This site asks an antibody to satisfy charged and greasy surfaces side by side. The target, a DUF771 domain-containing protein from Carnobacteriaceae, presents helical segments in which acidic and basic side chains sit among aromatic rings, flanked by loops containing proline and glycine. A binder has to cover the rings without stranding the charges. Every structure and outcome described here came from computation, and nothing was measured.

Target sequence: MQTLDIQVQVPEDHVLIKRTELDELKNNDLTGKVWEMKDLSQATRRSADWLKEYILYPYRSDLEAFVKYPRGKGDRWKFGAKQMSRWLEDHLEEVM

Starting antibody Fv: VH: QVQLQQSGSEMARPGASVKLPCKASGDDFDSYGTHWVKQRHGHGPEWIGNIWINDEDTNYAEKFKNKVTLTVDRSSRTVYMHLSRLTSEDSAVYYCTRFEGKLNQHYWGQGTSLTVSS VL: DILMTQTPLSLPVSLGDQASISCRSSQNFKSKLLLIGFEWYLQRPGQSPKLLIYKVSNRASGVPDRFSGSGSGTDFTLKISRVEAEDLGIYYCFQSLGKPPTFGGGTKLEIK

Computed backbone of the complex, before any changes:
């Protein structure tokens, strides 16, 4: 079997990167972002009450690692956006 | 498991106010909302409102906004429904309820029968 | 508010009959996620309501398999394949999708 050594020029508007690096860049759009309740409501198209009733309190043991539950009057919800988005994708089909 | 304890009956005069307790037993009082339901004799149930224990967030059906106030005393694990300016139309059974969505379990108190009469 | 209209208002039966109760909502439950909050309750005299069916068709714990629920969109049905004495009482449909949550007006299942 013969091999051929060739040079291929990368177009000026393109770069060569590993697939794993591309995947990491795509995932970084949510990394480190913090959602509040309004962000979660917008992403799910559900009211805060619906989310509390069917997701946030029923699955508290799953979510506590990346969700800050309020600890008193006036305390606000905080969500790790990447982790919450992934959890929702994994669980919305199962809940339905 | 969760039990919701209510008083059995309450009596009041028109124009007065009353405070109906709902005491929760069991785990994790803070992880659930407490809902209230009114049922007049011979009628279907009506949702009144709810309170979320962690932050005391409350929601009311429009028809009850000026009649009902929900509060919580965490130390006694008791939610209170305050009814004001009582009339005979407030005579009903009042249930407190709690939903545990992961288990699809609904917990109902036995109800408090409120009688408003002169 | 979402209006839940039940028919019939009264359903007289003999024991062993099949029974069918309908509930129509004023709002269309267009997706599976919207159906998660649709439920059926039975209230016996002097008792609080008891959950029978959740998510349209799932029987609650301890509910016999003679109870079945179905429906989509605006129209929902509860069926009892063989009515027993313990099934007598008032049945309510319930939705928690809209705000406020609302119950149907009820259907009384009673002996002829």
């Amino acid at each position: 079997m013969q091999t051929l050594d060739i040079q291929v020029q990368v177009p000026e508007d393109h770069v060569l990167i590993k697939r794993t690096e591309l995947d990491e860049l795509k995932n970084n759009d949510l990394t480190g972002k913090v959602w509040e309740m309004k962000d979660l409501s917008q992403a799910t198209r559900r009211s805060a009450d619906w989310l509390k009733e069917y997701i946030l309190y029923p699955y508290r043991s799953d979510l506590e690692a990346f969700v800050k539950y309020p600890r008193g009057k006036g305390d606000r919800w905080k969500f790790g956006a990447k982790q919450m988005s992934r959890w929702l994708e994994d669980h919305l089909e199962e809940v339905m | 498991q969760v039990q919701l304890q209510q008083s059995g009956s309450e009596m009041a005069r028109p124009g007065a106010s009353v405070k109906l307790p709902c005491k929760a037993s069991g785990d994790d009082f803070d992880s659930y909302g407490t809902h209230w339901v009114k049922q007049r004799h011979g009628h279907g149930p009506e949702w009144i409102g709810n309170i979320w224990i962690n932050d005391e967030d409350t929601n009311y059906a429009e028809k009850f906004k000026n009649k009902v106030t929900l509060t919580v005393d965490r130390s006694s694990r008791t939610v209170y429904m305050h009814l004001s300016r009582l009339t005979s139309e407030d005579s009903a059974v009042y249930y407190c309820t709690r939903f545990e969505g992961k288990l699809n379990q609904h917990y109902w108190g036995q109800g408090t029968s409120l009688t408003v009469s002169s | 508010d979402i209006l839940m209209t039940q028919t019939p208002l009264s359903l007289p039966v003999s024991l062993g009959d099949q029974a069918s109760i309908s509930c129509r909502s004023s709002q269309n439950f267009k997706s599976k996620l919207l159906l998660i909050g649709f439920e059926w309750y039975l209230q016996r005299p002097g008792q609080s309501p008891k959950l029978l069916i959740y998510k349209v068709s799932n029987r609650a714990s301890g509910v016999p398999d003679r109870f079945s629920g179905s429906g989509s969109g605006t129209d929902f049905t509860l069926k009892i394949s063989r009515v027993e004495a313990e099934d007598l009482g008032i049945y309510y449909c319930f939705q928690s999708l809209g705000k406020p949550p609302t119950f149907g007006g009820g259907t009384k299942l009673e002996i002829k």

Numbering runs sequentially along each chain. Antibody residues are marked heavy or light, and each round was compared with the parent, the best design up to that point.

## Round 1

Heavy D55→F in CDR-H2, heavy K102→I in CDR-H3 and light I36→E in CDR-L1 came together. The old residues lay, respectively, against target P70, target P58 and Y59, and target W50, Y54 and V95. Predicted binding was much weaker, and no reliable complex emerged. A carboxylate in the hydrophobic patch was a plausible liability, though any of the three could have been responsible.

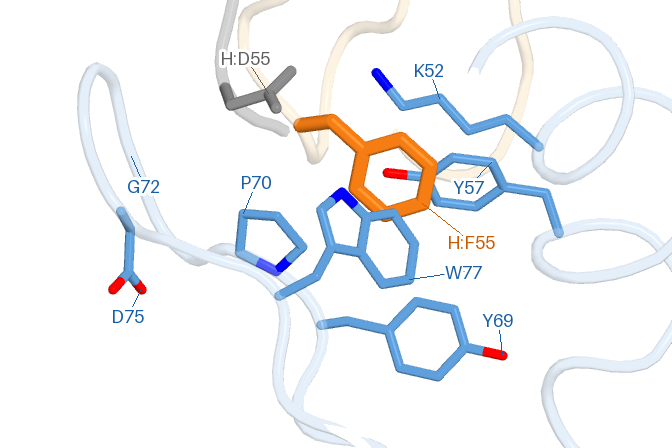
Heavy D55→F laid onto the parent's pose near target K52, Y57, P70 and G72, with the old side chain gray, the new one orange and target residues blue. Only one of the repeated predictions is pictured each time, with dashes for its possible hydrogen bonds; the text counts only contacts that most of the models share.

## Round 2

The substitutions were heavy G101→L, light K55→L and light L97→I. Light K55, in CDR-L2, had hydrogen-bonded to the backbone of target V95, while heavy G101 grazed target E53 and P58 and light L97 grazed target R46. The calculation strongly disfavored the variant and could not place it confidently. Leucine's side chain cannot donate a hydrogen bond, and it may also have crowded the glycine's position.

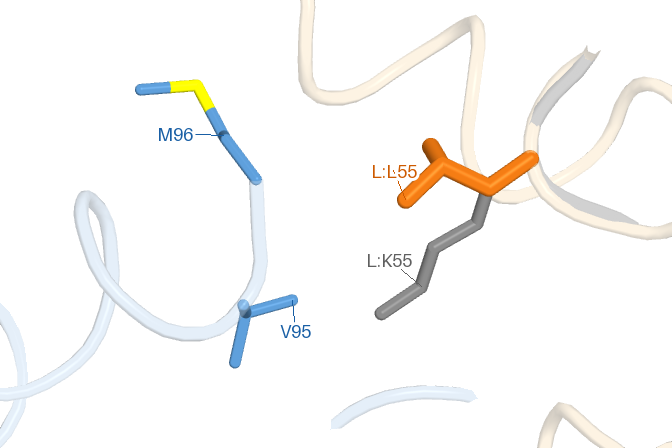
Light K55→L laid onto the parent's pose beside target V95 and M96.

## Round 3

Heavy N54→A was paired with light I36→V. The asparagine had hydrogen-bonded to the backbone of target P70 and, through its own backbone, to target G72. The isoleucine had covered target W50, Y54 and V95.

Predicted affinity increased greatly, and this design became the parent. Heavy A54 kept the backbone bond to target G72, light V36 retained target W50 and Y54, and heavy E56 now rested on target K73. The contacts with target P70 and V95 from the two substituted positions disappeared, as did that of light K32 with target M96. The contacts hardly explained so large a gain, though smaller side chains may have let the surfaces settle together.

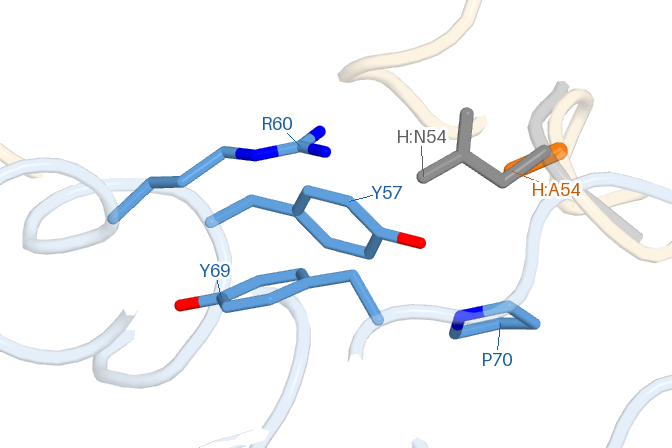
Heavy N54→A beside target Y57, R60, Y69 and P70.

## Round 4

Next came heavy F99→L and light G37→R. The CDR-H3 phenylalanine had rested on target E53 and Y54, and the glycine had only brushed target Y54. The variant was predicted to bind worse. Leucine kept the phenylalanine's partners, and arginine reached target W50 and Y54, but light V36 lost both rings and light L33 lost target R46. The arginine apparently displaced existing packing.

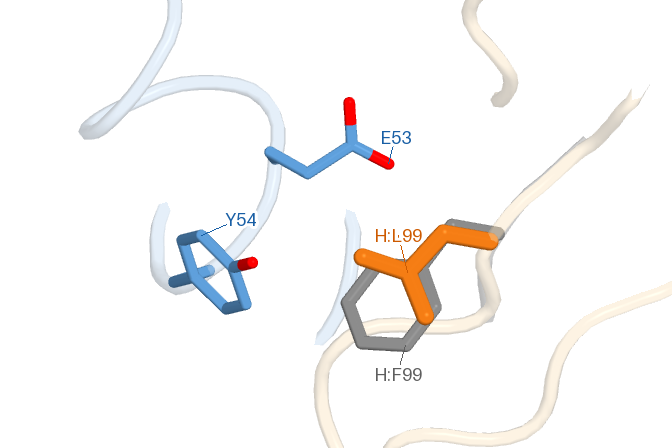
Heavy F99→L against target E53 and Y54.

## Round 5

Heavy A54→P and heavy N59→R altered two CDR-H2 residues that had hydrogen-bonded to target G72 and D49, respectively. Predicted affinity decreased. Proline kept the backbone bond and added packing on target Y57. Arginine formed a salt bridge with target D49 but also approached target K52, so repulsion may have offset the attraction. Proline could equally have strained the loop.

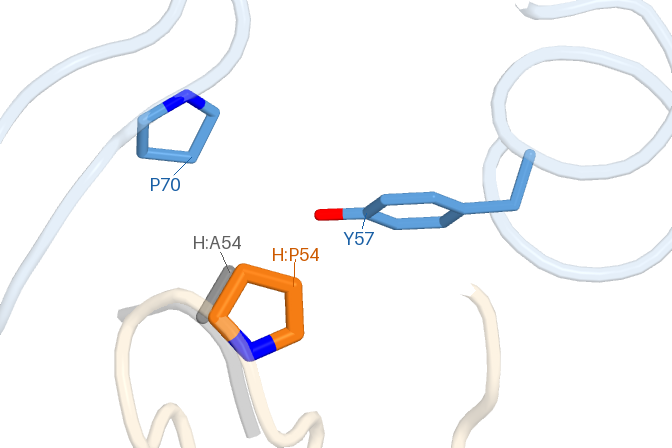
Heavy A54→P near target Y57 and P70.

## Round 6

Heavy N50→L replaced a hydrogen-bonding partner of target D49, and heavy K102→Y replaced the lysine lying across target P58 and Y59. This pair was predicted to bind far worse. Leucine pressed against the aspartate without a polar group to offer it, and tyrosine merely skimmed target P58, Y59 and E94. Both losses probably mattered, as a rigid ring cannot follow a surface the way lysine's flexible chain can.

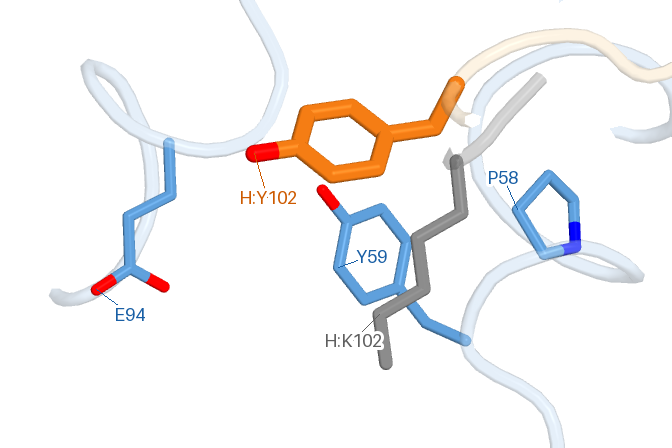
Heavy K102→Y near target P58, Y59 and E94.

## Round 7

This round combined heavy D55→H, heavy G101→F and light G37→N. The aspartate had sat against target P70. The heavy glycine had lightly touched target E53 and P58, and the light glycine target Y54. Predicted affinity decreased sharply, leaving no trustworthy pose. All three side chains grew, so crowding was a reasonable but unconfirmed explanation.

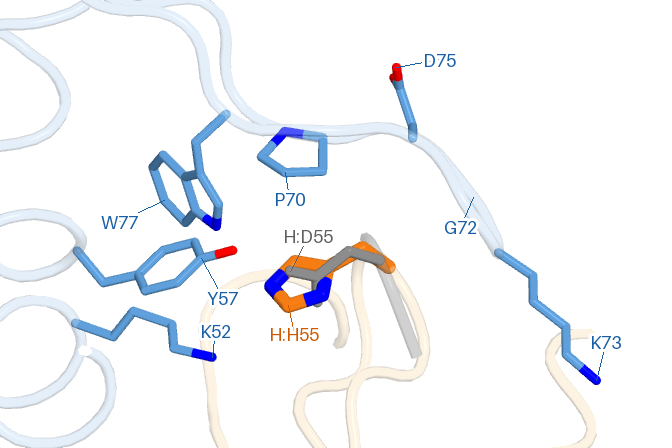
Heavy D55→H among target K52, Y57, P70, G72 and W77.

## Round 8

Heavy S31→N in CDR-H1 accompanied heavy G101→A and light L33→I. Serine had hydrogen-bonded to target R60, glycine had grazed target E53 and P58, and leucine had packed against target R46 and M96.

The calculation favored the combination, which became the parent. Heavy N31 kept the bond to target R60 while also lying against target Y57, and heavy A101 packed on target Y54 and P58. Light I33 made only a glancing contact with target R46. The heavy substitutions looked the likelier contributors, with a methyl group perhaps filling a space at heavy 101 too small for leucine or phenylalanine.

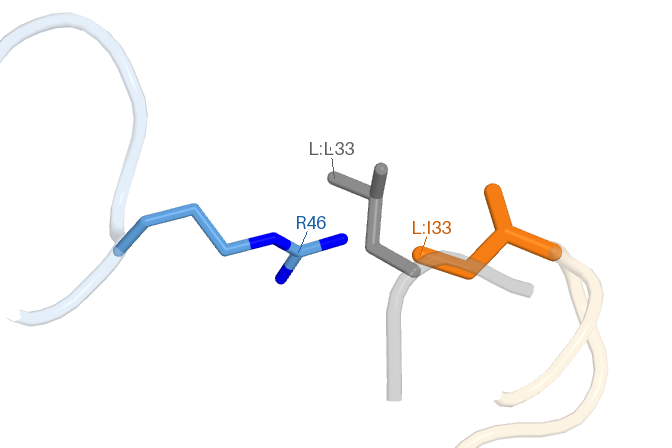
Light L33→I beside target R46, with the old binder laid onto the new pose.

## Round 9

Heavy N50→F and heavy D55→L put hydrophobic groups in place of the asparagine bonded to target D49 and the aspartate against target P70. Predicted binding became far weaker, with no dependable model of the complex. Leaving the target's carboxylate without its partner may have cost the most, although both positions had already featured in large predicted losses.

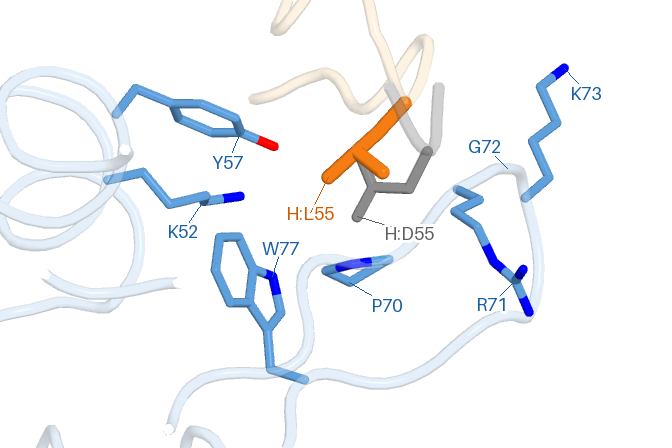
Heavy D55→L surrounded by target K52, Y57, P70, R71 and W77.

## Round 10

The substitutions were heavy D30→E, heavy A54→F and light G37→L. Heavy D30 had brushed target Y57, heavy A54 had made the backbone bond to target G72, and light G37 had brushed target Y54.

The design was disfavored by the calculation. Glutamate gained a salt bridge with target R71, phenylalanine spread across target Y57, R60, Y69, P70 and R71, and heavy D55 bonded to target Y57. Leucine only grazed target W50. Meanwhile heavy 54 lost its backbone bond, heavy A101 left target P58, and light V36 left target Y54. The added bulk may have bought local contact at the expense of the overall fit.

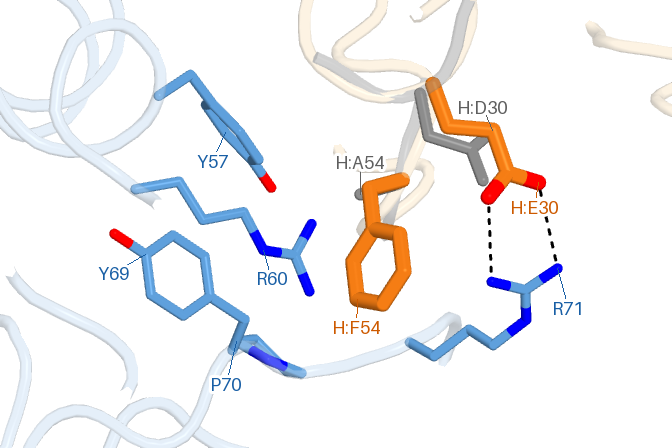
Heavy A54→F and heavy D30→E near target Y57, R60, Y69, P70 and R71, with the old binder laid onto the new pose.

## Round 11

Heavy W52→E came with light S96→F in CDR-L3. The tryptophan had hydrogen-bonded to target D49 and covered target K52, E53 and Y57, whereas the serine had just touched target Y54. Predicted affinity fell steeply, and the binding mode was unresolved. Exchanging a broad indole for a negative charge beside two target carboxylates was the likelier cause.

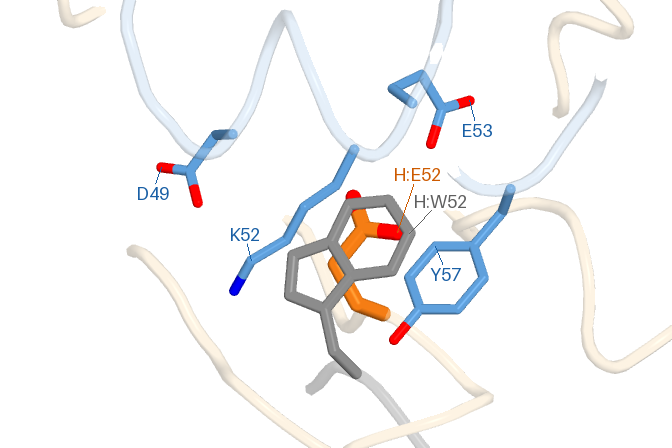
Heavy W52→E beside target D49, K52, E53 and Y57.

## Round 12

Heavy D30→M changed a residue at the fringe of target Y57, and heavy F99→V changed the ring on target E53 and Y54. Predicted binding was essentially unchanged, and the parent was retained. Methionine remained peripheral, while valine held target E53 but lost Y54. Unless the two effects cancelled, heavy 99 did not need an aromatic ring.

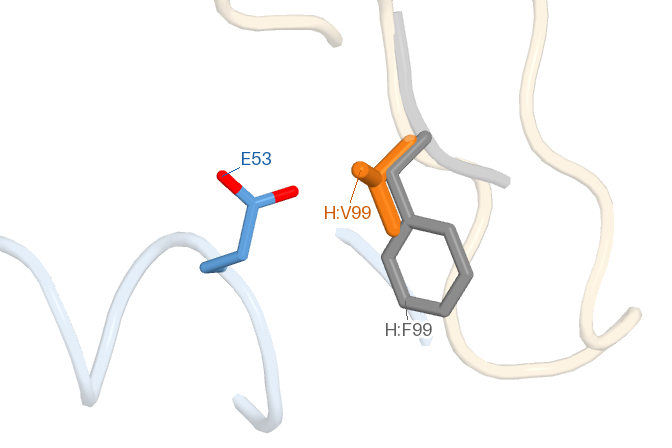
Heavy F99→V beside target E53, with the old binder laid onto the new pose.

## Round 13

Heavy N50→A and heavy D57→G shortened two CDR-H2 residues. Asparagine had bonded to target D49, and aspartate had formed a salt bridge with target K52 while lying close to the like-charged D49. The result was strongly disfavored by the calculation. Alanine made no lasting contact, and glycine scarcely reached target K52. New contacts from heavy A54 and D55 to target Y57, and from light I33 to target R46, apparently could not make up for abandoning both charged residues.

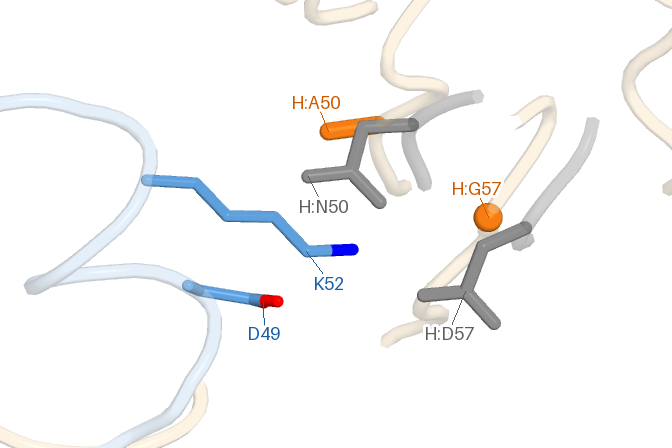
Heavy D57→G and heavy N50→A near target D49 and K52.

## Round 14

Heavy D57→G recurred, now with heavy A54→Y and heavy F99→Y. The old residues had provided, in that order, the salt bridge to target K52, the backbone bond to target G72, and packing on target E53 and Y54.

Predicted binding was weaker. Heavy Y54 covered target Y57, R60 and Y69 through R71, and hydrogen-bonded to that R60. Heavy Y99 kept its predecessor's contacts, heavy D55 bonded to target Y57 and G72, and heavy D30 paired with target R71. Such gains did not explain the decline, but the nearly vanished contact with target K52 or the bulk at heavy 54 might have.

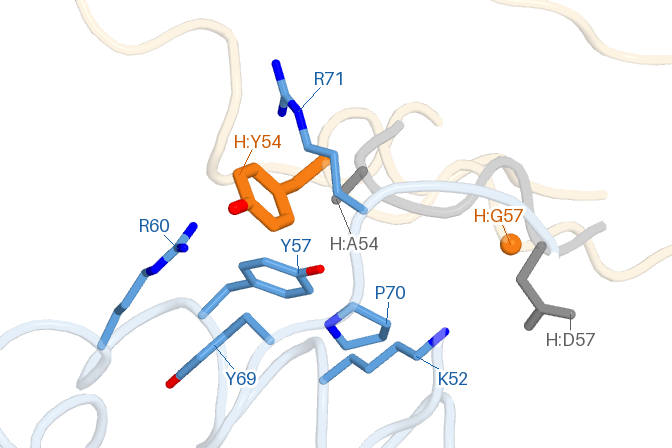
Heavy A54→Y and heavy D57→G with target K52, Y57, R60, Y69, P70 and R71.

## Round 15

Heavy T34→I, heavy D57→N and light K99→L were introduced together. Only the aspartate had engaged the target consistently, attracted to target K52 but near target D49.

The variant was predicted to bind better and was carried forward. Heavy N57 hydrogen-bonded to target K52, light L99 packed against target D49, and light I33 reached target L92. Heavy I34 stayed out of steady contact. The amide plausibly removed a repulsion while still serving the lysine, which glycine could not do, although its contribution was not isolated.

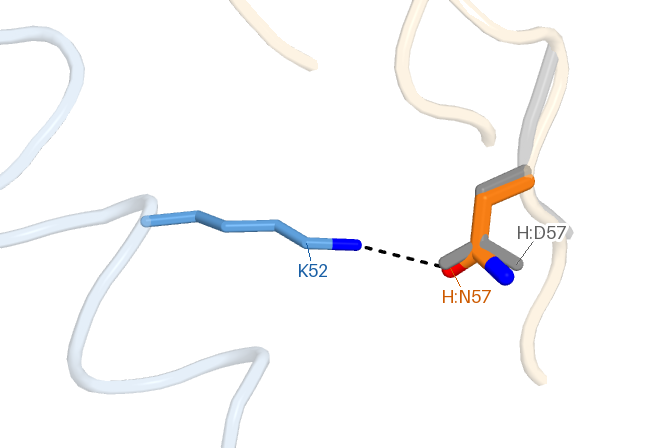
Heavy D57→N beside target K52.

## Round 16

Heavy D30→N and heavy D55→S neutralized two aspartates, the former skirting target Y57 and R60 and the latter resting on target P70. Predicted affinity decreased markedly. Asparagine still brushed target Y57 and serine still met target P70, but heavy N57 lost its bond to target K52. These modest changes explained the drop poorly. Since heavy 30 had tolerated methionine, suspicion fell on heavy D55, whose carboxylate may have organized CDR-H2 or complemented nearby basic residues.

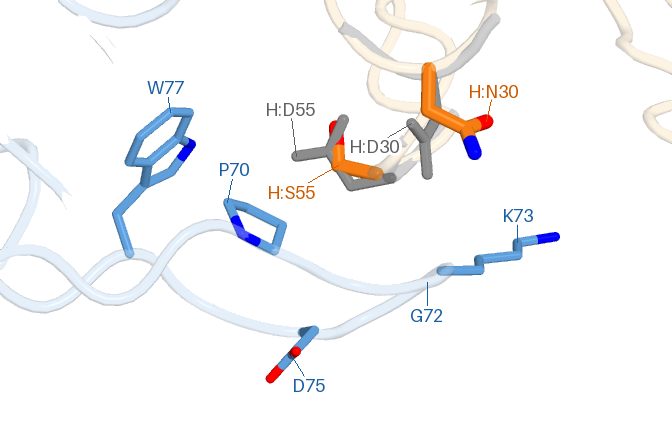
Heavy D55→S and heavy D30→N with target P70, G72, K73, D75 and W77.

## Round 17

Heavy A54→K, light V36→P and light L99→F replaced residues contacting target G72, Y54 and D49, respectively. The calculation disfavored them. Lysine lay against target R71 and near the positive charge of target R60, without the backbone bond. Proline packed on target W50 and Y54 and made a backbone hydrogen bond to the former, but phenylalanine found no stable contact. Light I33 lost target L92 and M96, and light K55 lost its bond to target V95. Both repulsion and a loosened light-chain grip were plausible causes.

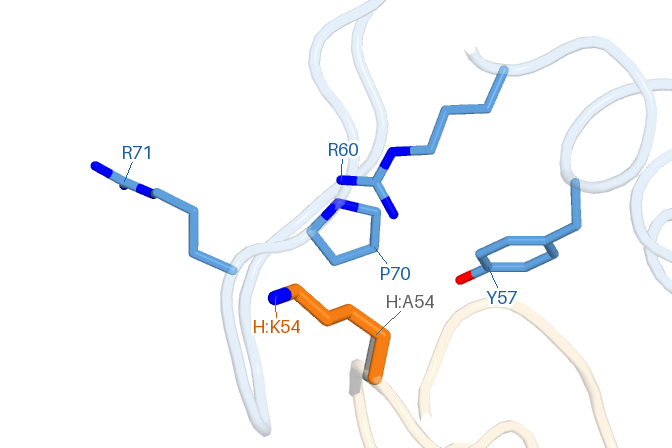
Heavy A54→K among target Y57, R60, P70 and R71.

## Round 18

Heavy N31→T and heavy N50→E were combined with light G98→T. Heavy N31 had engaged target Y57 and R60, heavy N50 had bonded to target D49, and the glycine had made no regular contact.

This design was predicted to bind much worse. Heavy T31 barely reached its former partners, light T98 remained uninvolved, and heavy E50 sat near the negative charges of target D49 and E53. Heavy W52 lost its packing on target D49, heavy N59 lost its bond there, and light I33 left target L92. Repulsion probably disrupted the polar network around the target's aspartate.

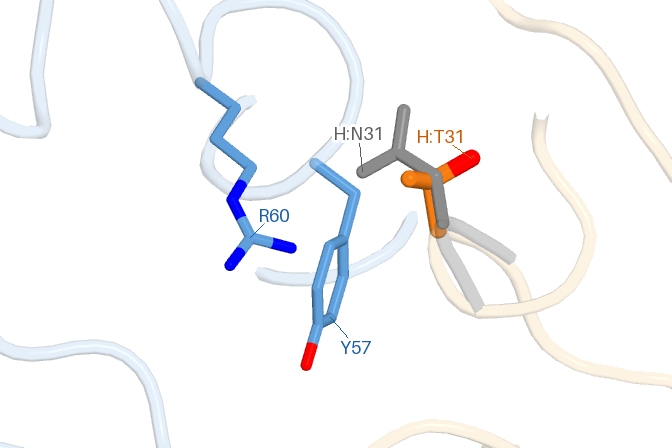
Heavy N31→T near target Y57 and R60, with the old binder laid onto the new pose.

## What the predictions favor

The best design came from round 15. It carried heavy S31→N, T34→I, N54→A, D57→N and G101→A, together with light L33→I, I36→V and K99→L. Its interface was modelled confidently, and its predicted binding was far stronger than the starting antibody's.

Final sequence: VH: QVQLQQSGSEMARPGASVKLPCKASGDDFDNYGIHWVKQRHGHGPEWIGNIWIADENTNYAEKFKNKVTLTVDRSSRTVYMHLSRLTSEDSAVYYCTRFEAKLNQHYWGQGTSLTVSS VL: DILMTQTPLSLPVSLGDQASISCRSSQNFKSKILLVGFEWYLQRPGQSPKLLIYKVSNRASGVPDRFSGSGSGTDFTLKISRVEAEDLGIYYCFQSLGLPPTFGGGTKLEIK

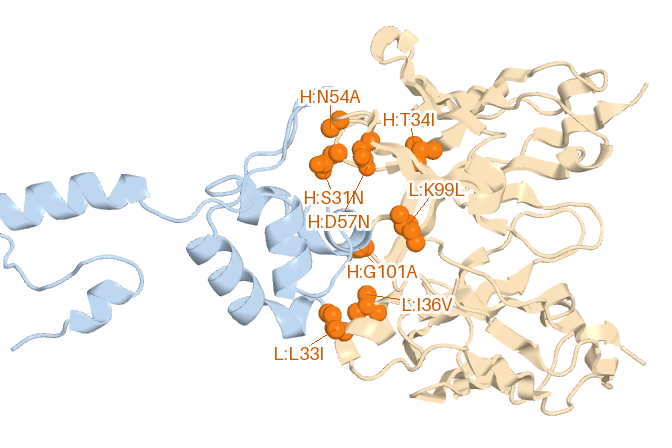
The final complex, with the target pale blue, the binder pale orange and side chains that differ from the start shown as orange spheres.

Because substitutions always came in groups, the preferences at single positions remain inferences. The predictions favor uncharged hydrogen-bonding partners for the target's D49, K52 and E53 cluster, supplied by heavy H35, N50, W52, N57 and N59. Every variant replacing heavy N50 or D55 was strongly disfavored, which argues for keeping the amide at target D49 and the aspartate beside target P70.

Around the target's rings, the calculation favors modest size: alanine at heavy 54 and 101, valine at light 36, glycine at light 37, and asparagine at heavy 31 to serve target Y57 and R60. Heavy 99 appears to accept phenylalanine or valine. Heavy K102 on target P58 and Y59, light I33 on target W50, L92 and M96, and light K55 on the target's C-terminal backbone complete the modelled grip.

The changes to avoid, on these predictions, are bulk at the small positions, removal of polar partners, and charges placed beside like charges. An added salt bridge or a broader aromatic contact repeatedly failed to raise predicted affinity when other parts of the fit were given up.